Designing an antibody Fv against SinR

The target is the HTH-type transcriptional regulator SinR from Bacillota.

Target sequence: MSEFTLIVGKRIRKARKAKNLTLEELAERCGLHPAYIGQLERGVKNASLYTLEKIACALELSLTDLVGNSDIVTETAKTNIPADCRSIICTLPPQSHELVYELLKQIINLER

Starting Fv, with heavy chain (HC) and light chain (LC) each numbered sequentially: VH: QVQLQQPGAELVKPGASVKLSCKASGYLDDDDDIHWVKQRPGHGLEWIGEIDPDRGETNYNEKIQKKATLTADKSSSTAFMQLSSLTSEDSAVYYCARSDHYYVLDVWGAGTTVTVSS VL: DILLTQSPAILSVSPGERVSFSCRASQSIDNVLHWYQQRTNGSPRLLIKYASTLASGIPSRFSGSGSGTDFTLSINSVESEDIANYYCQQNYDLPFTFGSGTKLEIK

Predicted starting complex, target first:
């Protein structure tokens, strides 16, 4: 179990409880199974960036709120690369957003 | 540094209810949960459920749902388990335990021995 | 429910011997398995978390291994204070479950 997975899971749990949502209610918002979200909160499963974005959206958070922190990104300097990436994407036309999404999926496949 | 205090014993009659307490001394983190575990004589350990004492959110073992009701009083740092409609099968030691940062049961109370007899 | 099967029910060993406890899960639980010690008239005590990580204050003669479905707790040189029941427990999925336990006896 990685420290990253545990940190992200705790953020999901804290945000869900702050909104007084049950696992079942969050799962319905995300289109996910409640048991799977429970596993994510306990840090016993990894989630794709796509899954984390769905959860963040359901919790009215940004993806950066779930994954952004120097403690999570141990191999990078104290830069905020996710926030910089968001700023760059926001300057692009909406039709480019799907292309960026597809490029990110290719990067994920290369890391695997 | 967290300790969980439980009363030692409860003697109750069949069909009655009992409310067991678990008082936390020291600081509970806001994402700590209190768990309850049953141990019958000569048997292993059975997870009853958990409660988030700050929010009141509960999860129960569905096989024992409706026997136990978990509550918490944040002002007294005390979690409670009410057991209803007691039978001899409910005679057991009942532990409370805190789940830590890693979601493991790292602090346990001494247990309350519940004896159901007529 | 995830069933945890512990074997054997009783282990009898001499002081100083190495002993191993077996726990098998009914489905893969990755490394999400924890070990507890319970002495006679005592409360359970966390020994090993996440299959192999020693809990705070636990002697280094204890170790854990395994992943997936097969897990092992080991004591490399048994001492008289190790007489107890040993339980495995999973929190991979709800409900959390415990194994039936293995009793350690000293000859």
């Amino acid at each position: 179990m990685s420290e990253f997975t545990l940190i992200v899971g705790k953020r999901i749990r804290k945000a869900r409880k702050a909104k007084n949502l049950t696992l079942e209610e969050l799962a319905e918002r995300c289109g996910l199974h409640p048991a799977y979200i429970g596993q994510l909160e306990r840090g016993v499963k990894n989630a794709s960036l796509y899954t984390l974005e769905k959860i963040a959206c359901a919790l009215e958070l940004s993806l950066t709120d779930l994954v952004g922190n120097s403690d999570i990104v141990t191999e990078t300097a104290k830069t905020n690369i996710p926030a910089d990436c968001r700023s760059i994407i926001c300057t692009l036309p909406p039709q480019s957003h799907e292309l960026v999404y597809e490029l990110l999926k290719q990067i994920i496949n290369l890391e695997r | 540094q967290v300790q969980l205090q439980q009363p030692g014993a409860e003697l109750v009659k069949p069909g009655a209810s009992v409310k067991l307490s678990c008082k936390a001394s020291g600081y509970l983190d806001d994402d700590d949960d209190i768990h309850w575990v049953k141990q019958r004589p000569g048997h292993g350990l059975e997870w009853i459920g958990e409660i988030d004492p700050d929010r009141g959110e509960t999860n129960y073992n569905e096989k024992i749902q409706k026997k136990a009701t978990l509550t918490a009083d944040k002002s007294s740092s005390t979690a409670f388990m009410q057991l209803s409609s007691l039978t001899s099968e409910d005679s057991a030691v009942y532990y409370c335990a805190r789940s830590d940062h890693y979601y493991v049961l790292d602090v346990w109370g001494a247990g309350t021995t519940v004896t159901v007899s007529s | 429910d995830i069933l945890l099967t512990q074997s054997p029910a009783i282990l009898s060993v001499s002081p100083g011997e190495r002993v191993s406890f077996s726990c098998r899960a009914s489905q893969s639980i990755d490394n999400v398995l924890h070990w507890y010690q319970q002495r006679t008239n005592g409360s359970p005590r966390l020994l090993i978390k996440y299959a192999s990580t020693l809990a705070s204050g636990i002697p280094s003669r204890f170790s854990g291994s395994g992943s997936g479905t097969d897990f092992t707790l080991s004591i490399n040189s048994v001492e008289s204070e190790d007489i107890a029941n040993y339980y495995c427990q999973q929190n991979y999925d709800l409900p959390f479950t415990f194994g039936s336990g293995t009793k350690l006896e000293i000859k």

Nothing here has been assayed, so all structures and effects on binding are a model's predictions.

Introducing LC Y50L/N91E is predicted to lower binding relative to the starting design, which serves as the reference. There, LC Tyr50 rests against the target's Met1, and LC Asn91 makes a backbone hydrogen bond with the target's Arg42. Glutamate near arginine sounds attractive, but the model cannot place this mutant reliably, so there is no evidence of a salt bridge. The reference stays.

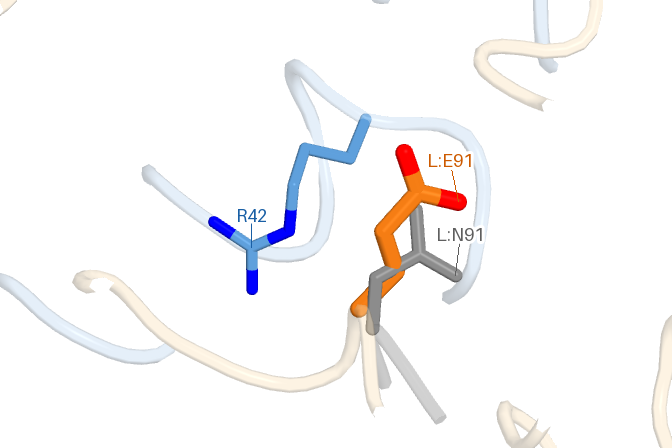
LC N91E near the target's Arg42, with the old side chain gray, the new one orange and target residues blue. Here and below, any dashes link polar atoms that lie close in one sampled model; the text follows the consensus of the predictions, so the two can differ.

Here HC D52Q/LC Y50M lowers predicted binding sharply. HC Asp52 forms a salt bridge with the target's Lys17, which neutral glutamine cannot reproduce, and methionine replaces the flat LC ring beside the target's Met1 with a flexible chain. Either could matter, and no dependable pose emerges to separate them. Both edits are dropped.

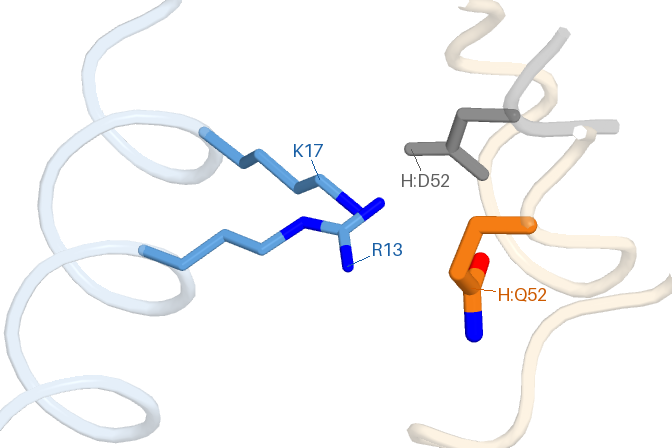
HC D52Q with the target's Arg13 and Lys17.

With HC E57G/LC Y50D, this binder is expected to grip the target far worse. Glycine removes the carboxylate that pairs with the target's Arg16 and Lys17, while aspartate puts a charge where a ring covered the target's greasy Met1. Both look costly, though the mutant's placement is too uncertain to confirm either. The starting design remains the reference.

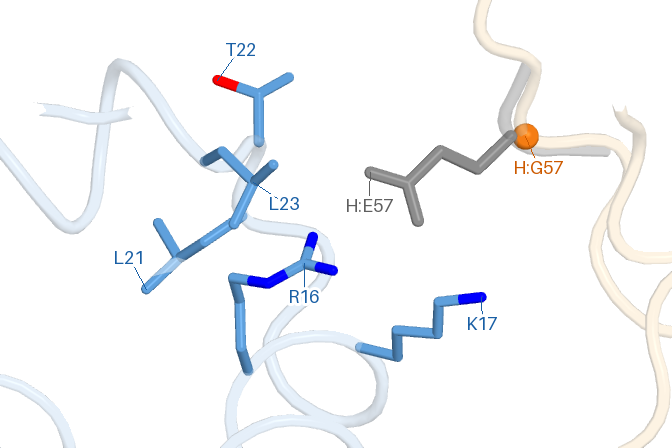
HC E57G laid onto the reference pose, near the target's Arg16, Lys17 and Leu21.

Introducing HC H101F/LC N91Q raises predicted binding. In CDR-H3, HC His101 lies against the target's Lys10. Phenylalanine keeps that contact, adds a backbone hydrogen bond to it and reaches the target's Leu6, while neighboring HC Tyr102 gains a hydrogen bond to the target's Glu3. LC Gln91 only grazes the target's Arg42 and Val44. A nonpolar ring plausibly suits leucine and the hydrocarbon stem of lysine, although the edits are not tested separately. This mutant becomes the reference.

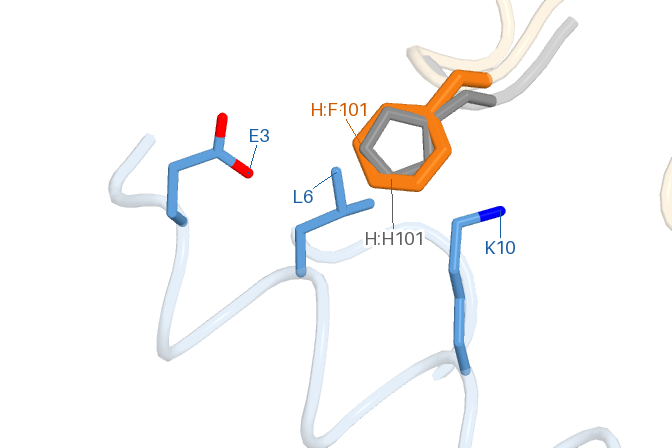
HC H101F with the target's Glu3, Leu6 and Lys10.

Here LC V32F/L94E lowers binding in the model. LC Phe32 keeps valine's contact with the target's Val44 and spreads to its Met1 and Gly43, and LC Glu94 turns a glancing contact with the target's Arg42 into a salt bridge. Elsewhere, however, HC Glu57 loses its salt bridge to the target's Lys17, and LC Tyr92 stops leaning on the target's Lys45. The local gains may come at the cost of the overall fit. Neither edit is kept.

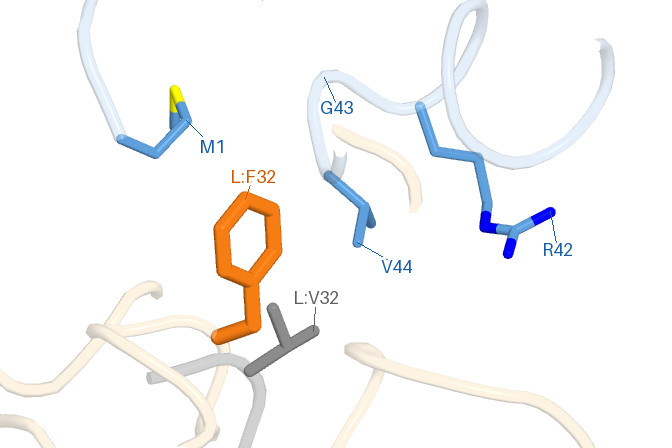
LC V32F with the target's Met1, Gly43 and Val44.

With HC D31W/Y103Q and LC V32R, the predicted grip is much worse. HC Tyr103 is a central residue, touching the target's Leu6, Lys10 and Arg42 and hydrogen bonding to its Glu41 backbone, and glutamine offers much less flat surface. The other edits remove an acid near the target's Arg13 and put a positive charge beside its Val44. No credible pose is found, so the blame cannot be divided, and the reference stands.

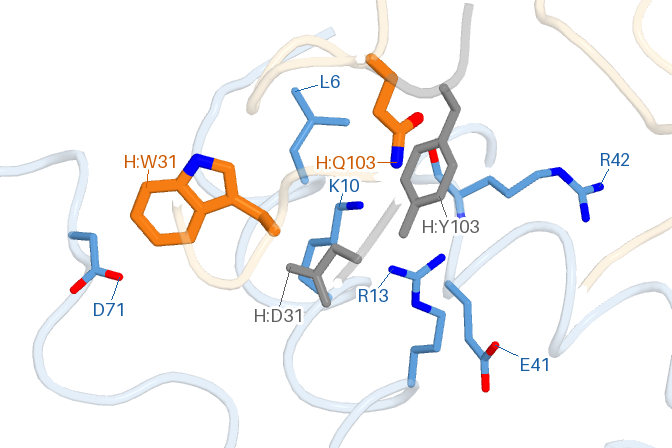
HC Y103Q and D31W with the target's Leu6, Lys10, Arg13, Glu41 and Arg42.

Introducing LC Y50R/Y92E is expected to lower binding. LC Arg50 still lies against the target's Met1, and LC Glu92 keeps the backbone hydrogen bonds to the target's Gln39 and Arg42 while trading tyrosine's contacts with its Lys45 for a salt bridge. Across the interface, HC Phe101 loses its hydrogen bond to the target's Lys10, and HC Tyr103 loses the target's Leu6 and Glu41. The new ion pair apparently fails to compensate, so the mutant is set aside.

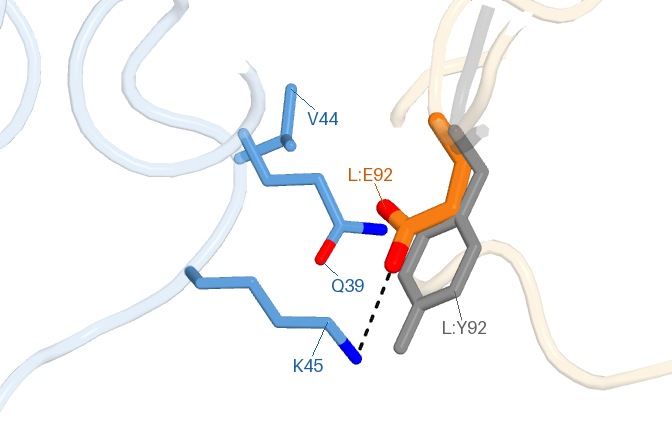
LC Y92E with the target's Gln39, Val44 and Lys45.

Here LC N31F/Q91A lowers predicted binding a great deal. The original side chains only brush the target, LC Asn31 at Met1 and LC Gln91 at Arg42 and Val44. Those faint contacts do not explain so large a loss, and the mutant has no trustworthy pose to inspect. The reference is unchanged.

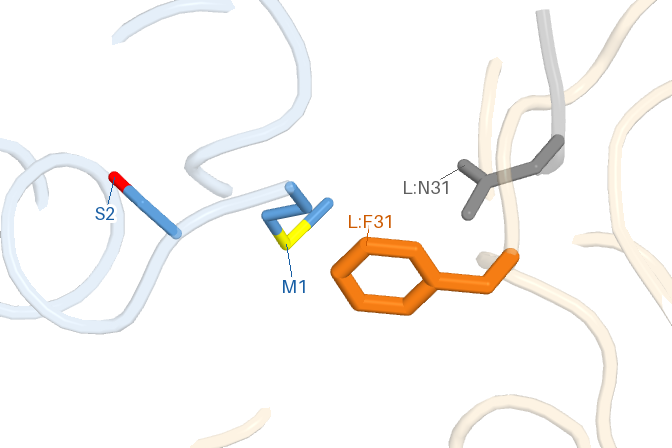
LC N31F near the target's Met1 and Ser2.

With HC E57D/Y103F, the modelled binder grips the target worse. Aspartate keeps the charge at HC 57 but is a carbon shorter, and the salt bridges to the target's Arg16 and Lys17 disappear, which suggests that reach matters. HC Phe103 retains the ring contacts with the target's Leu6, Lys10 and Arg42 but loses the hydrogen bond to its Glu41 backbone. New contacts elsewhere do not make up the difference, and both edits are discarded.

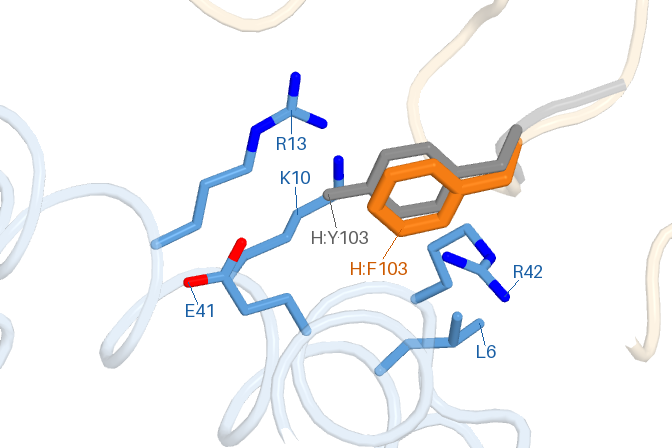
HC Y103F with the target's Leu6, Lys10, Glu41 and Arg42.

Introducing HC R55K/LC N31D will raise binding, according to the model. HC Lys55 lies along the target's Lys17 much as arginine does. The visible change is at LC 31, where a faint contact becomes a hydrogen bond to the backbone of the target's Met1. A carboxylate is a good acceptor for a backbone nitrogen, so this is a plausible source of the gain, though the lysine may contribute. Both edits enter the reference.

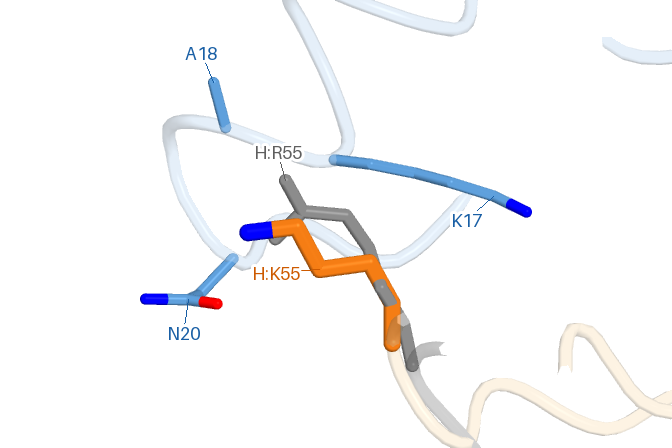
HC R55K with the target's Lys17, Ala18 and Asn20.

Here LC V32T/Y92F lowers the expected binding. Threonine still touches the target's Val44, but brings a polar group to a nonpolar contact. LC Phe92 stays against the target's Val44 and Lys45, yet without a hydroxyl it cannot hydrogen bond to that lysine, and the backbone bond to the target's Gln39 goes too. Tyrosine seems useful here for combining a ring with a polar tip. The reference keeps its valine and tyrosine.

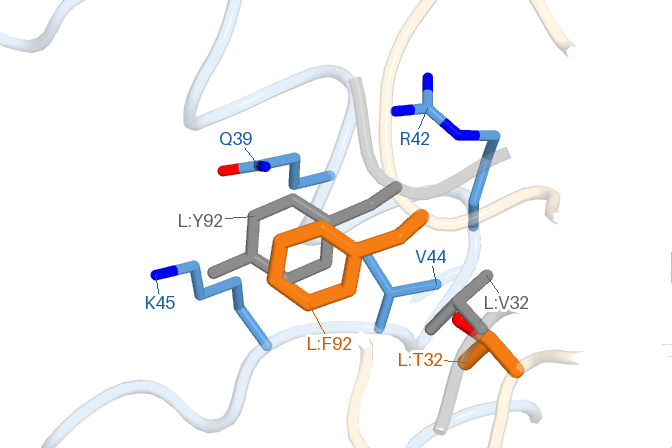
LC Y92F and V32T with the target's Gln39, Arg42, Val44 and Lys45.

With HC Y102W/Y103K, this binder is predicted to grip far worse. Tryptophan enlarges the ring that meets the target's Leu6, and lysine replaces a ring lying among the target's Lys10, Arg13 and Arg42. Charge repulsion is a reasonable suspect, as is the loss of aromatic surface, but the model settles on no reliable arrangement. Neither edit is carried forward.

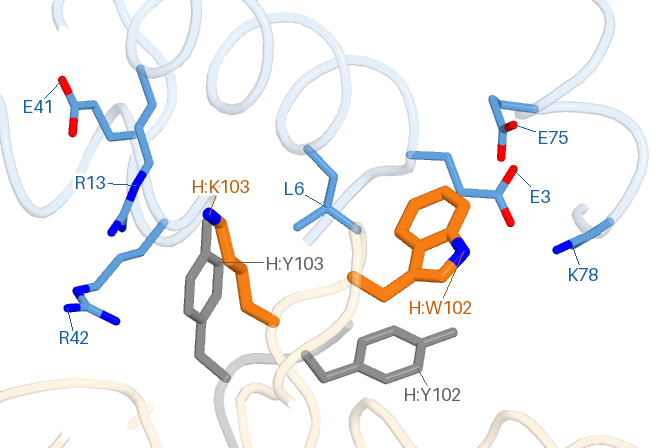
HC Y103K and Y102W with the target's Glu3, Leu6, Arg13 and Arg42.

Introducing HC Y103W/V104T raises computed binding. HC Trp103 lies against the target's Lys10, Arg13 and Arg42, giving up tyrosine's contact with its Leu6 and the hydrogen bond to its Glu41. HC Phe101 gains the target's Ile7 while losing its backbone bond to Lys10. HC 104 has no lasting target contact as either residue. A broad indole suits cationic side chains and their long stems, which may explain the gain, although threonine could help indirectly. The Glu41 bond appears dispensable, and this is the new reference.

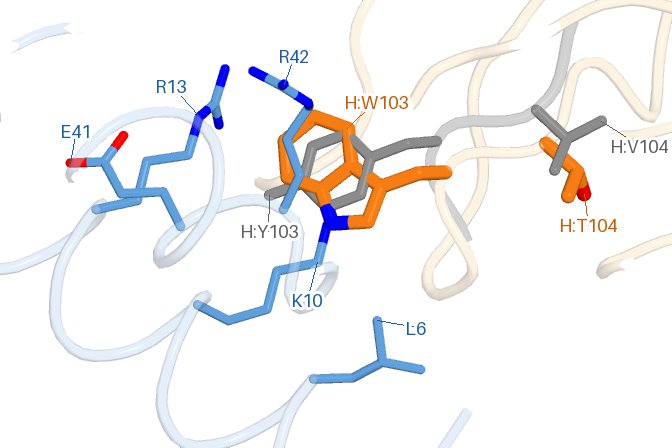
HC Y103W and V104T with the target's Leu6, Lys10, Arg13, Glu41 and Arg42.

Here HC F101H/LC Q91N, which restores both starting residues, lowers predicted binding. HC His101 keeps the target's Leu6 and hydrogen bonds to its Glu3, but loses its Ile7 and Lys10, while HC Tyr102 loses its own bond to that glutamate. LC 91 makes a backbone hydrogen bond to the target's Arg42 as either amide. The contacts therefore point toward the loss of phenylalanine's nonpolar coverage, and the reference stays.

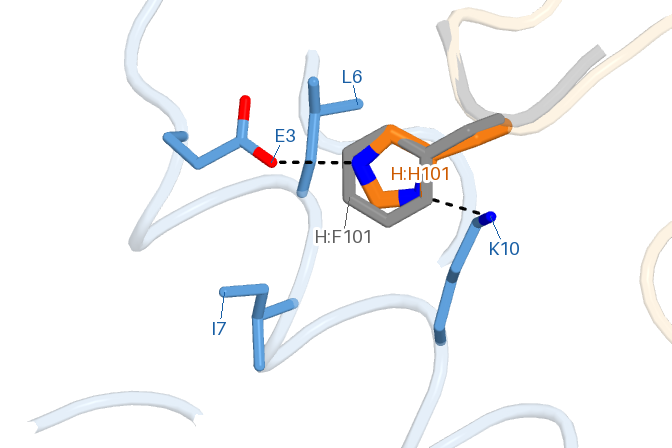
HC F101H with the target's Glu3, Leu6, Ile7 and Lys10.

With HC D52T/LC F96T, the grip is expected to be far worse. HC Thr52 hydrogen bonds to the target's Arg13 and Lys17, but the salt bridge to that lysine is gone. LC Thr96 makes no sustained contact where phenylalanine lay against the target's Arg42, and LC Tyr92 loses its backbone bond to the target's Gln39. Small polar residues seem poor substitutes for a charge and a ring, and both are rejected.

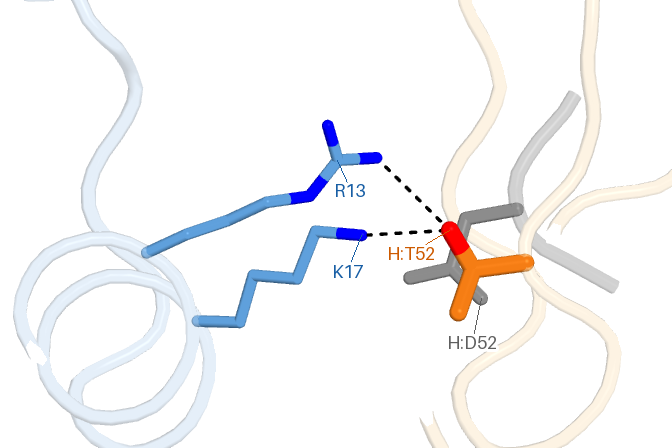
HC D52T with the target's Arg13 and Lys17.

Introducing LC Y50E/D93S is predicted to lower binding steeply. Glutamate replaces the ring beside the target's Met1, and serine replaces an aspartate that only skims the target's Ala35, Gln39 and Arg42. The complex cannot be modelled with confidence. Every mutant replacing LC Tyr50 has fared worse, always alongside another edit, so the case for tyrosine is suggestive. The reference holds.

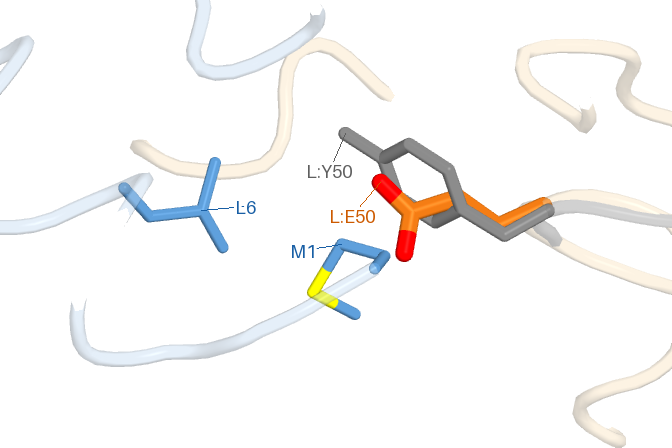
LC Y50E laid onto the reference pose, near the target's Met1 and Leu6.

Here LC Y92D/F96S lowers modelled binding by a wide margin. LC Asp92 keeps the backbone hydrogen bond to the target's Arg42 but loses its Gln39 and Lys45. LC Ser96 no longer holds contact with that arginine, and LC Gln91 loses its backbone bond to it. Removing both rings probably leaves CDR-L3 too little surface against this part of the target. The mutant is not kept.

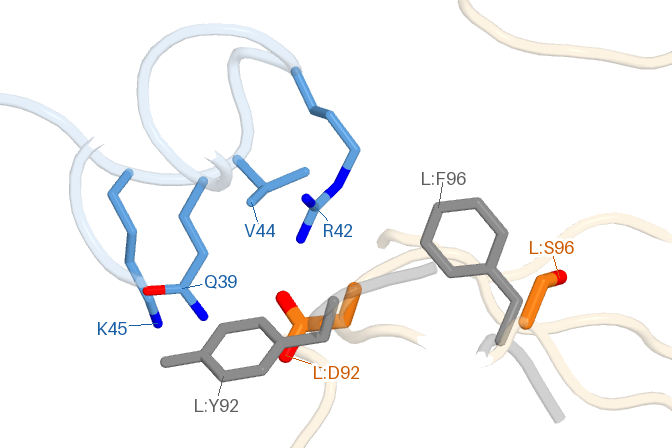
LC Y92D and F96S with the target's Gln39, Arg42, Val44 and Lys45.

With HC D100N and LC A55V/Q91N, this binder is predicted to grip the target better. The edited sites show little change: HC 100 still only brushes the target's Lys10, LC 55 has no persistent contact, and LC 91 keeps its backbone bond to the target's Arg42. In CDR-H1, HC Asp30 gains a salt bridge to the target's Lys14, and HC Asp31 settles against its Lys10. Those same gains appear in the weaker HC F101H/LC Q91N mutant, so the contacts leave this improvement unexplained. The edits are all kept.

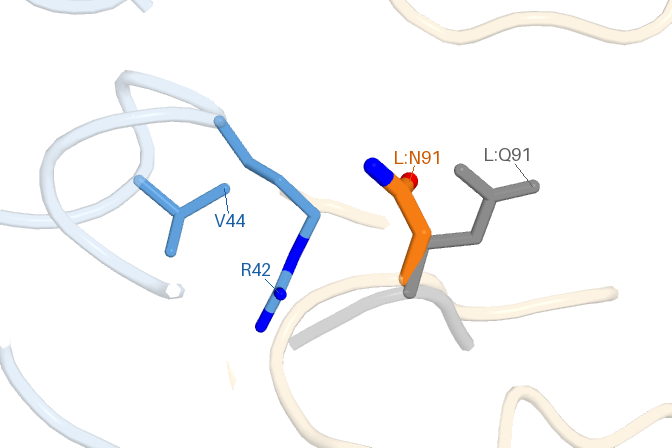
LC Q91N with the target's Arg42 and Val44.

That mutant is the best overall, with a confidently modelled interface and far better predicted binding than the start. It carries HC R55K/D100N/H101F/Y103W/V104T and LC N31D/A55V, with LC 91 back at asparagine.

Final Fv: VH: QVQLQQPGAELVKPGASVKLSCKASGYLDDDDDIHWVKQRPGHGLEWIGEIDPDKGETNYNEKIQKKATLTADKSSSTAFMQLSSLTSEDSAVYYCARSNFYWTLDVWGAGTTVTVSS VL: DILLTQSPAILSVSPGERVSFSCRASQSIDDVLHWYQQRTNGSPRLLIKYASTLVSGIPSRFSGSGSGTDFTLSINSVESEDIANYYCQQNYDLPFTFGSGTKLEIK

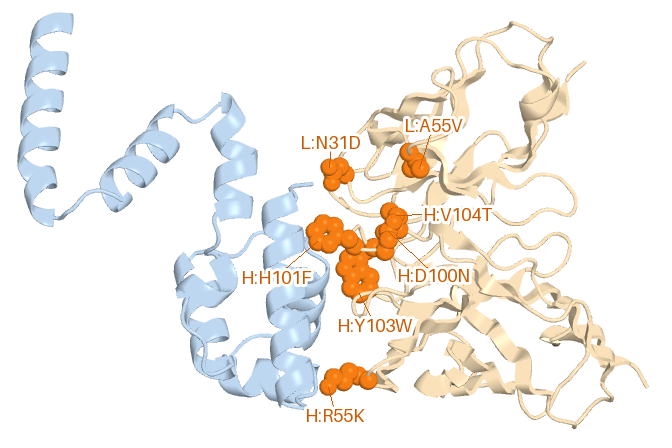
The final complex, with the target pale blue, the binder pale orange and side chains that differ from the start as orange spheres.

Against this target, the predictions favor acids along the basic helix and aromatic rings beside them. HC Asp30 pairs with the target's Lys14, HC Asp33 with its Arg13, HC Asp52 with its Lys17, and HC Glu57 with its Arg16 and Lys17. In CDR-H3, they favor phenylalanine at HC 101 against the target's Leu6, Ile7 and Lys10, tyrosine at HC 102 by its Glu3 and Leu6, and tryptophan at HC 103 among its Lys10, Arg13 and Arg42.

On the light chain, the favored set is LC Asp31 and Tyr50 at the target's Met1, a compact nonpolar LC Val32 at its Val44, an amide at LC 91 and LC Phe96 at its Arg42, and LC Tyr92 bridging its Gln39, Arg42, Val44 and Lys45. The predictions argue against neutralizing or shortening the CDR-H2 acids, trading interface rings for small or charged residues, and assuming that an extra salt bridge will help. Since every mutant combines edits, each single-position preference remains an inference.